Side-chain changes in a nanobody designed against Cas2

The target was the CRISPR-associated endoribonuclease Cas2 of Caldiarchaeum subterraneum.

Target sequence: MSTKPTHILVIYDVSDDGRRFELAAALKRLGLTRVQRSAFVGPCTVALISDVKNVSRRIIDFSTDNVQIYPLTPASYRLRVVVGREFRDEDGDVAGGYVV

Starting nanobody, numbered sequentially along its chain: QVQLQESGGGLVQAGGSLRVSCAASGRTSSDYDMAWFRQAPGKEREFLAAMYGDGDTEYGDSVRGRFTISRDYAKNSVDLQLDGLRPEDTAVYYCAAYDLGYYGGEYRLLYYWGQGTQVTVSS

Co-folded model of the target and the binder:
Amino acid sequence: MSTKPTHILVIYDVSDDGRRFELAAALKRLGLTRVQRSAFVGPCTVALISDVKNVSRRIIDFSTDNVQIYPLTPASYRLRVVVGREFRDEDGDVAGGYVV
Amino acid sequence: QVQLQESGGGLVQAGGSLRVSCAASGRTSSDYDMAWFRQAPGKEREFLAAMYGDGDTEYGDSVRGRFTISRDYAKNSVDLQLDGLRPEDTAVYYCAAYDLGYYGGEYRLLYYWGQGTQVTVSS
């Protein structure tokens, strides 16, 4: 099994409602899938990582906001466990895991 | 190119309700991420709510639970129901359509703005 990342998780903490809307809108337009109110998932490519960094830099206030991008291995992505009400899942192969 | 026209503003007493509407022309409103903002005199523009092209929604913290955004496909509009209105909600309410453009090696936020509709809430 490859240990090479296949997906990225983008999470953020943006304090202003307007900038938060802008960032979410931009991530959707770049083709990432929302998995929580402040979390998105997409393919792990150099181009997408660069695009996410680019739009984030233009949108966020560096003094109050941050964006983090985590590469995910296939195992990390596939074995996600969901507890509670399921959020929308755009990847068809991501199981809801075990509901506790 | 989309053109936006707000309507439905007016004068209402505190505790009342009002519905503002943003009609899109030239393009389908679902081609854009649509948002409502407001601006009171001497204040910065404030985000209120958004309806993304995929049907997802977002609300500003100050209006969550009081305002409801919805899309009317027949009218090609995005509407904002304003409930529990207070004098501090008095402002010009603006509609915006958002798109992401790519120019000069960077992504840029592109907004198409309506002209605004005045909402006035009396004590």
């Amino acid at each position: 099994m490859s240990t090479k990342p296949t997906h990225i998780l983008v999470i953020y903490d943006v304090s202003d409602d307007g900038r938060r809307f802008e960032l979410a809108a931009a991530l959707k337009r770049l083709g990432l899938t929302r998995v929580q109110r402040s979390a998105f998932v997409g393919p792990c490519t150099v181009a997408l990582i660069s695009d996410v960094k680019n739009v984030s830099r233009r949108i966020i206030d560096f003094s109050t906001d941050n964006v983090q991008i985590y590469p995910l291995t296939p195992a990390s992505y596939r074995l996600r466990v969901v507890v509670g009400r399921e959020f929308r899942d755009e990847d068809g192969d991501v199981a809801g895991g075990y509901v506790v | 190119q989309v053109q936006l026209q707000e309507s439905g503003g007016g004068l209402v007493q505190a505790g009342g309700s009002l519905r503002v509407s943003c009609a899109a022309s030239g393009r389908t409103s679902s081609d854009y991420d649509m948002a409502w903002f407001r601006q009171a005199p001497g204040k910065e523009r404030e985000f209120l709510a958004a309806m993304y092209g995929d049907g997802d929604t977002e609300y500003g913290d100050s209006v969550r639970g009081r305002f409801t955004i919805s899309r009317d496909y027949a009218k090609n509009s995005v509407d904002l129901q304003l409930d529990g209105l207070r004098p501090e909600d008095t402002a010009v309410y603006y509609c915006a359509a958002y798109d992401l453009g790519y120019y000069g090696g960077e992504y840029r936020l592109l907004y198409y703005w309506g002209q605004g509709t005045q909402v006035t809430v009396s004590s």

All structures and binding outcomes here came from computational prediction, and none was measured in an assay.

The first mutant carried D54Q in CDR2, where the aspartate formed a salt bridge with target K28. It scored far below the starting design, which remained the template, the best design so far. The glutamine mutant could not be placed on the target with confidence. An amide can hydrogen-bond to lysine but cannot balance its charge, so the missing ion pair was the likely cause.

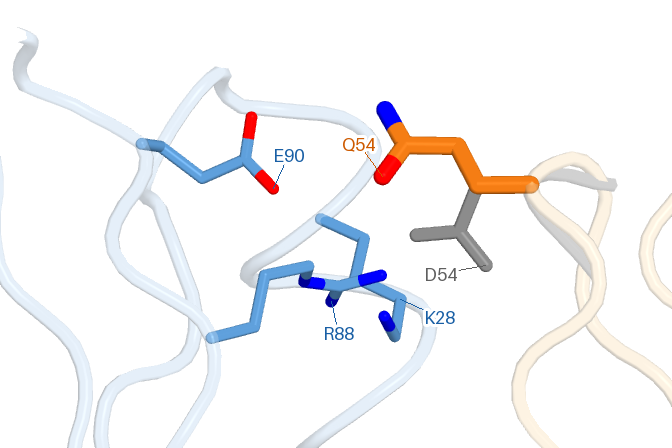
D54Q is overlaid on the template's pose near target K28, R88 and E90, with the old side chain gray, the new one orange and the target's residues blue. Only one of the repeated predictions is pictured each time, with dashes for its possible hydrogen bonds; the text counts only contacts that most of the models share.

D56Y replaced another CDR2 aspartate, which lay against target K28 and formed salt bridges with K28, R34 and R37. The modelled interface deteriorated sharply, and no reliable binding arrangement emerged. Tyrosine added bulk and took away a charge shared among these basic residues, and either effect could have been responsible.

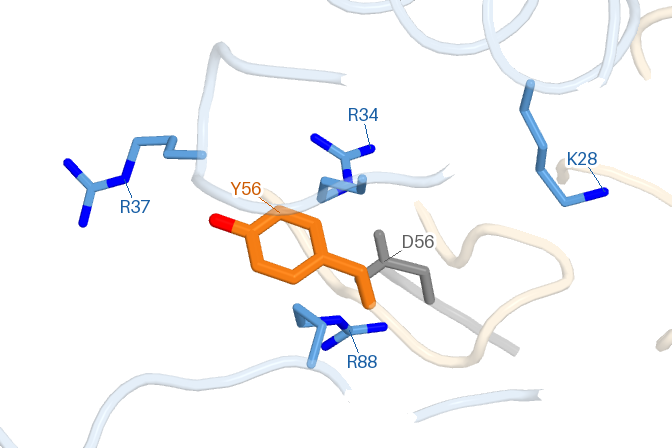
D56Y is shown with target K28, R34, R37 and R88.

D56T put a small polar side chain in place of the same bridging aspartate. This was predicted to weaken binding greatly. The nanobody shifted on the target, with threonine hydrogen-bonded to K28 and resting against D89 and E90. Since a small neutral residue also fared badly, charge appeared to matter here apart from size.

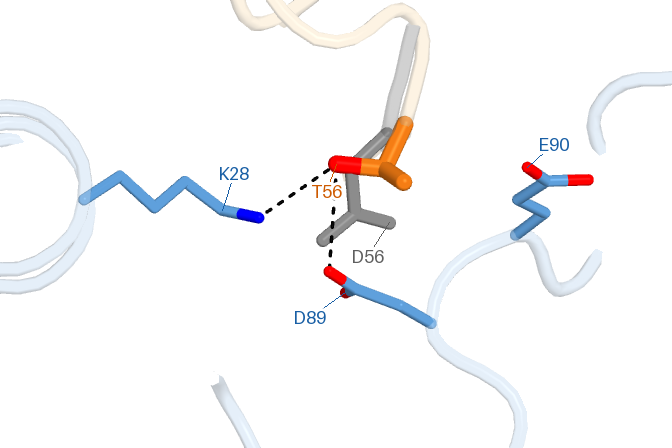
D56T is shown near target K28, D89 and E90, with the old binder overlaid on the mutant's pose.

The next mutant combined D99T and G105P in CDR3. D99 had formed a salt bridge with target R29, while G105 had no consistent contact. The pair gave a plain predicted gain, and this mutant became the template. T99 only grazed R29, and P105 only grazed target D51, so the contacts did not explain the result. Proline may have stiffened the loop, but neither change was tested alone.

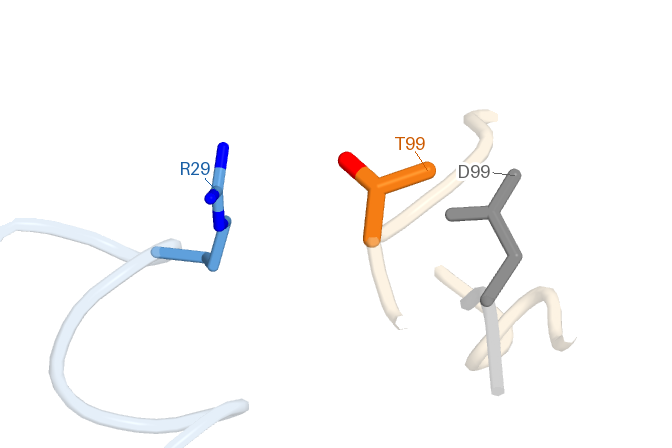
D99T is shown beside target R29.

G55D and D56Q were made together in CDR2. G55 had brushed target E90, and D56 had paired with target K28, R34 and R37 while lying near the like-charged D89. The mutant was far inferior by the score. Q56 hydrogen-bonded to K28 and lay against D89, but the salt bridges were gone, and D55 found no lasting partner. An acid one position away evidently could not stand in for D56, although it may also have done harm of its own.

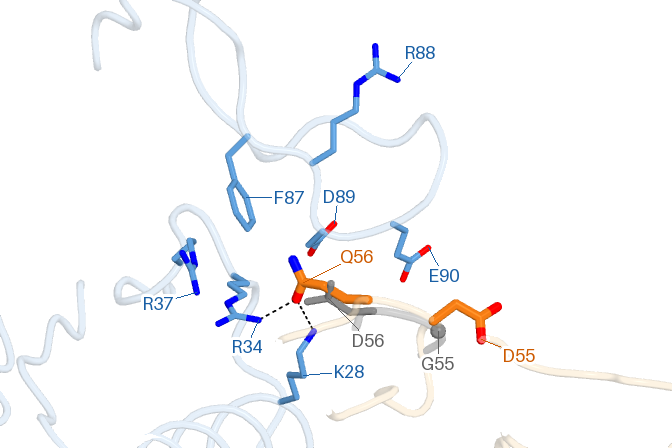
G55D and D56Q are shown among target residues including K28, R34, R37, D89 and E90.

E58D shortened a CDR2 side chain that formed salt bridges with target R34 and R37. The modelled interface improved, and the change joined the template. Aspartate kept both arginine partners. Elsewhere, binder L109 gained contact with target A26, and binder D33 lost contact with F21. The shorter side chain may have held the same charge in place with less freedom to move.

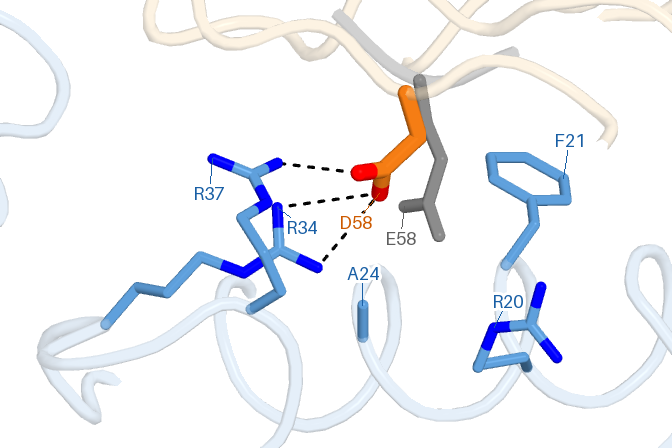
E58D is shown with target R20, F21, A24, R34 and R37.

Y98D and L109N altered CDR3 residues that faced a target helix, Y98 lying against F21 and E22, and L109 against E22 and A26. The predicted loss was large, and the mutant had no dependable pose. Both changes traded nonpolar surface for small polar groups, and the aspartate would have brought a negative charge near E22. Their separate contributions could not be told apart.

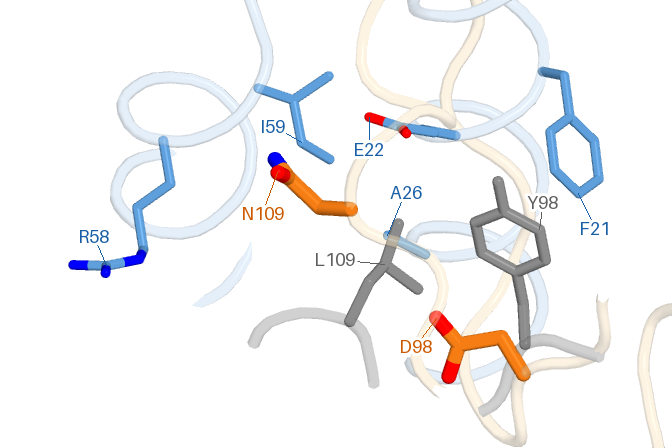
Y98D and L109N are overlaid on the template's pose near target F21, E22, A26, R58 and I59.

G53L added a side chain at a CDR2 position that had only skimmed target R29. The mutant scored level with the template and was not kept. Leucine also made only marginal contact with R29, while minor contacts came and went elsewhere. The position seemed to have room for bulk but little surface for it to cover.

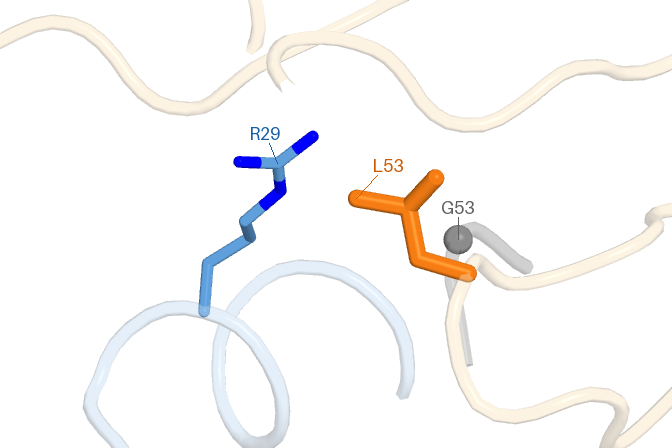
G53L is shown beside target R29.

A50E and Y52F were then combined in CDR2. A50 had rested on target F21, and Y52 had spread across F21, A24, A25 and K28. Binding was predicted to weaken severely, and the complex could not be modelled with confidence. A larger, charged residue pressed against the F21 ring was the more plausible cause, though loss of the tyrosine hydroxyl could not be excluded.

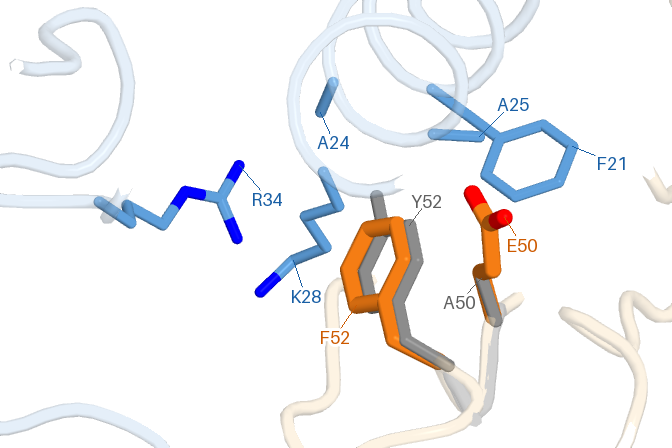
A50E and Y52F are overlaid on the template's pose near target F21, A24, A25, K28 and R34.

D58Y replaced the binder aspartate that paired with target R34 and R37. The mutant scored plainly below the template. Tyrosine hydrogen-bonded to target D17 and R20 and lay against D17 and F21, but the salt bridges from this position disappeared, as did the one between binder D56 and R34. The new contacts apparently did not make up for the disrupted charge network.

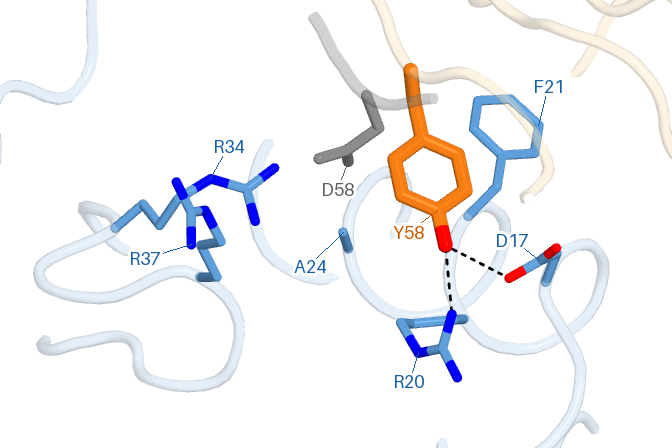
D58Y is shown with target D17, R20, F21, A24, R34 and R37.

Y98K exchanged the CDR3 ring that lay against target F21 and E22 for a flexible, positive side chain. A steep predicted loss followed, with no trustworthy placement of the nanobody. Although lysine might in principle have paired with E22, the result suggested that covering F21 with a nonpolar ring mattered more.

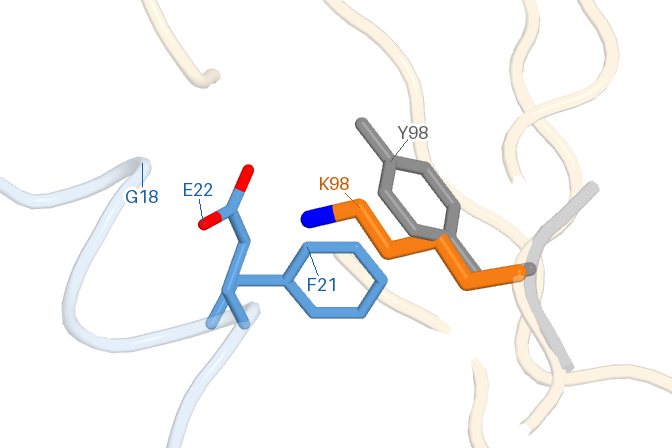
Y98K is shown with target G18, F21 and E22.

D31N neutralized a CDR1 residue that made a backbone hydrogen bond to target R29. Predicted binding was essentially unchanged, and the template stood. N31 retained only a faint contact with R29, while binder F37 came against target F21. Since the original bond involved backbone, the side-chain charge had probably contributed little.

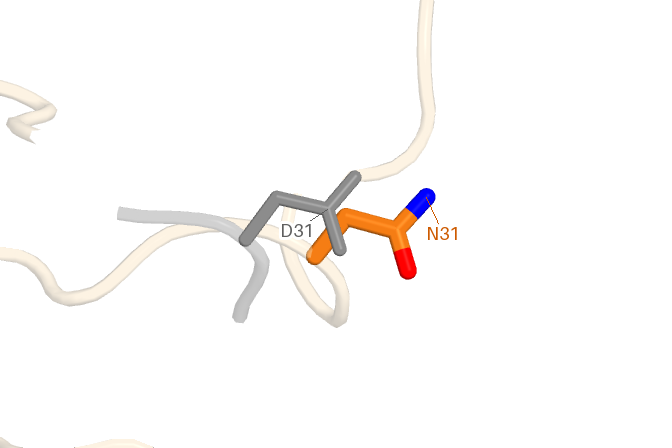
D31N is shown with no target residue close enough to be drawn.

Another mutant paired D58E in CDR2 with E106G in CDR3. Binder D58 had formed salt bridges with target R34 and R37, while E106 had touched target N54 and paired with target R58. The modelled interface deteriorated. E58 kept the arginine pairings, and G106 merely brushed target D51. The return to glutamate agreed with the earlier preference for aspartate at position 58, so the loss could not be assigned to the glycine alone.

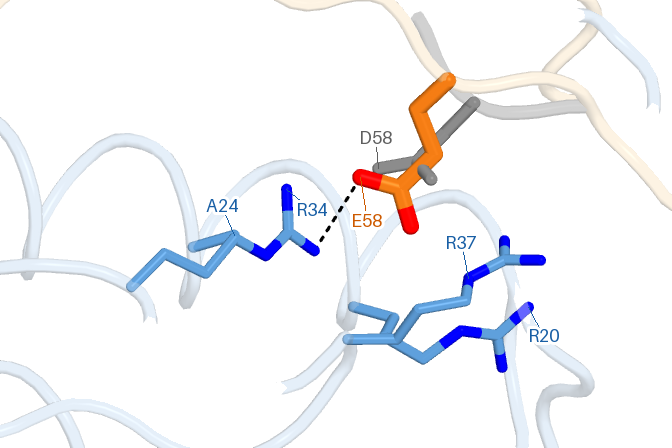
D58E is shown with target R20, A24, R34 and R37.

E106Q removed the charge but kept the shape of the glutamate that met target N54 and R58. The mutant was neither superior nor inferior by the score, and it was set aside. Glutamine made only glancing contact with either residue. The salt bridge thus seemed dispensable, perhaps because surrounding water offset much of its benefit.

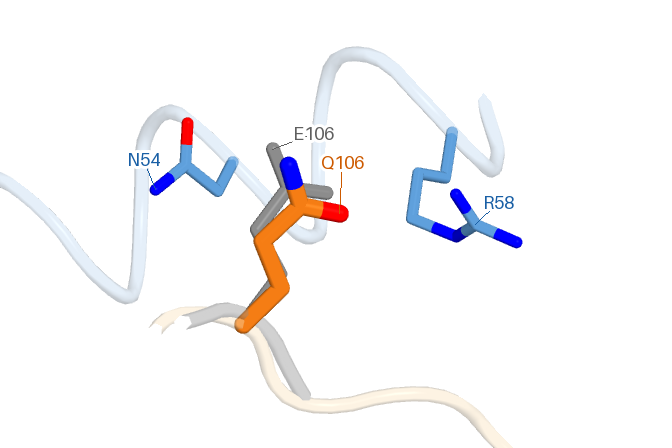
E106Q is shown with target N54 and R58.

Y98F took the hydroxyl off the CDR3 ring that rested on target F21 and E22. The change was predicted to strengthen binding and was carried into the template. Phenylalanine kept these contacts and also reached target A25. Binder Y111 gained contact with F21, while L109 drew away from A26. Together with the charged replacements tried here, this suggested a site best filled by a wholly nonpolar ring.

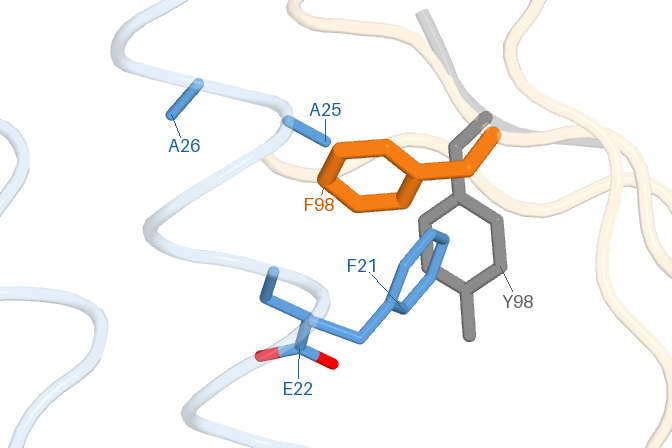
Y98F is shown with target F21, E22, A25 and A26.

E106S placed a short, neutral residue where the CDR3 glutamate had formed a salt bridge with target R58. There was no clear predicted gain or loss, and the glutamate stayed. Serine scarcely reached R58. As with glutamine, giving up this ion pair appeared to cost little.

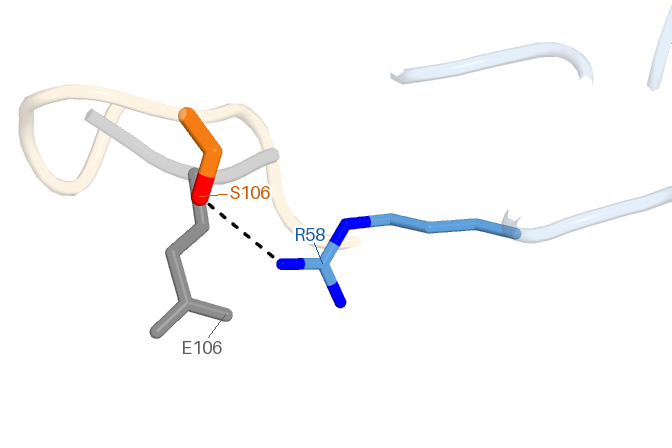
E106S is shown beside target R58.

Y107W enlarged a CDR3 ring that lay against target L30, D51 and V55, at a position that also made a backbone hydrogen bond to target R58. The mutant scored about the same as the template and was not adopted. Tryptophan preserved these contacts and added a hydrogen bond to D51 and a backbone one to target N54. The site seemed to accept either ring, with the extra bonds perhaps only replacing bonds to water.

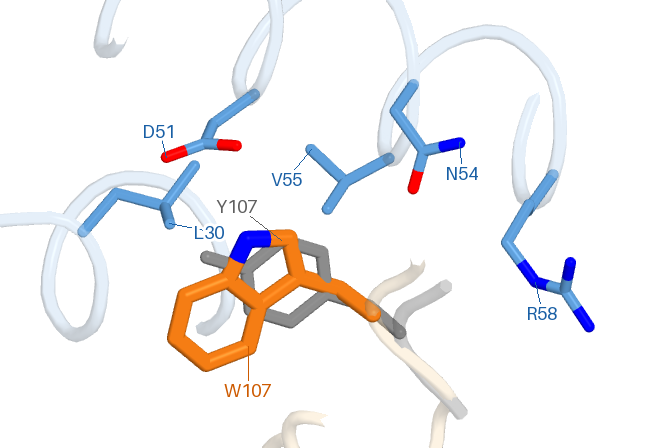
Y107W is shown with target L30, D51, N54, V55 and R58.

The best design overall carried E58D, Y98F, D99T and G105P. It scored far above the starting nanobody, and its interface was predicted with confidence.

Final sequence: QVQLQESGGGLVQAGGSLRVSCAASGRTSSDYDMAWFRQAPGKEREFLAAMYGDGDTDYGDSVRGRFTISRDYAKNSVDLQLDGLRPEDTAVYYCAAFTLGYYGPEYRLLYYWGQGTQVTVSS

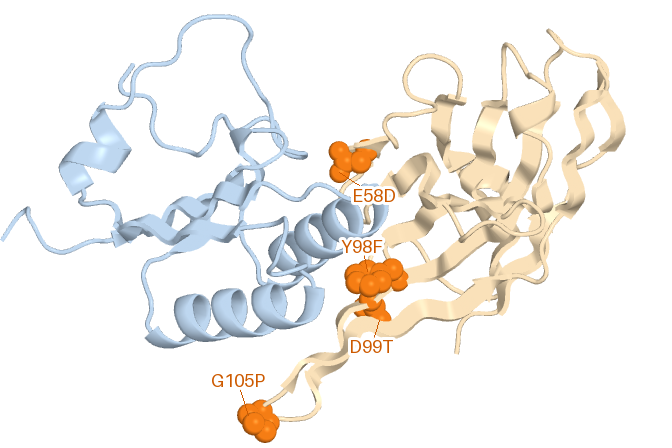
The final complex is shown with the target pale blue, the binder pale orange and the side chains that differ from the start as orange spheres.

The predictions favored a binder that enclosed target F21 and the adjoining helix surface in nonpolar side chains. Binder A35, F37, F47, A50, Y52, F98 and Y111 formed this cover, with phenylalanine the best residue tried at 98. Binder L100 and an aromatic residue at 107 extended the contact to target L30. The other main need was negative charge facing target K28, R34 and R37, supplied by aspartates at binder positions 54, 56 and 58, with aspartate preferred to glutamate at 58.

The changes to avoid, by these predictions, were neutralizing any of those aspartates and placing a charge at position 98 or, less certainly, 50. Positions 31, 53 and 106 tolerated the single changes tried but gained nothing from them, and T99 and P105 were supported only as a pair.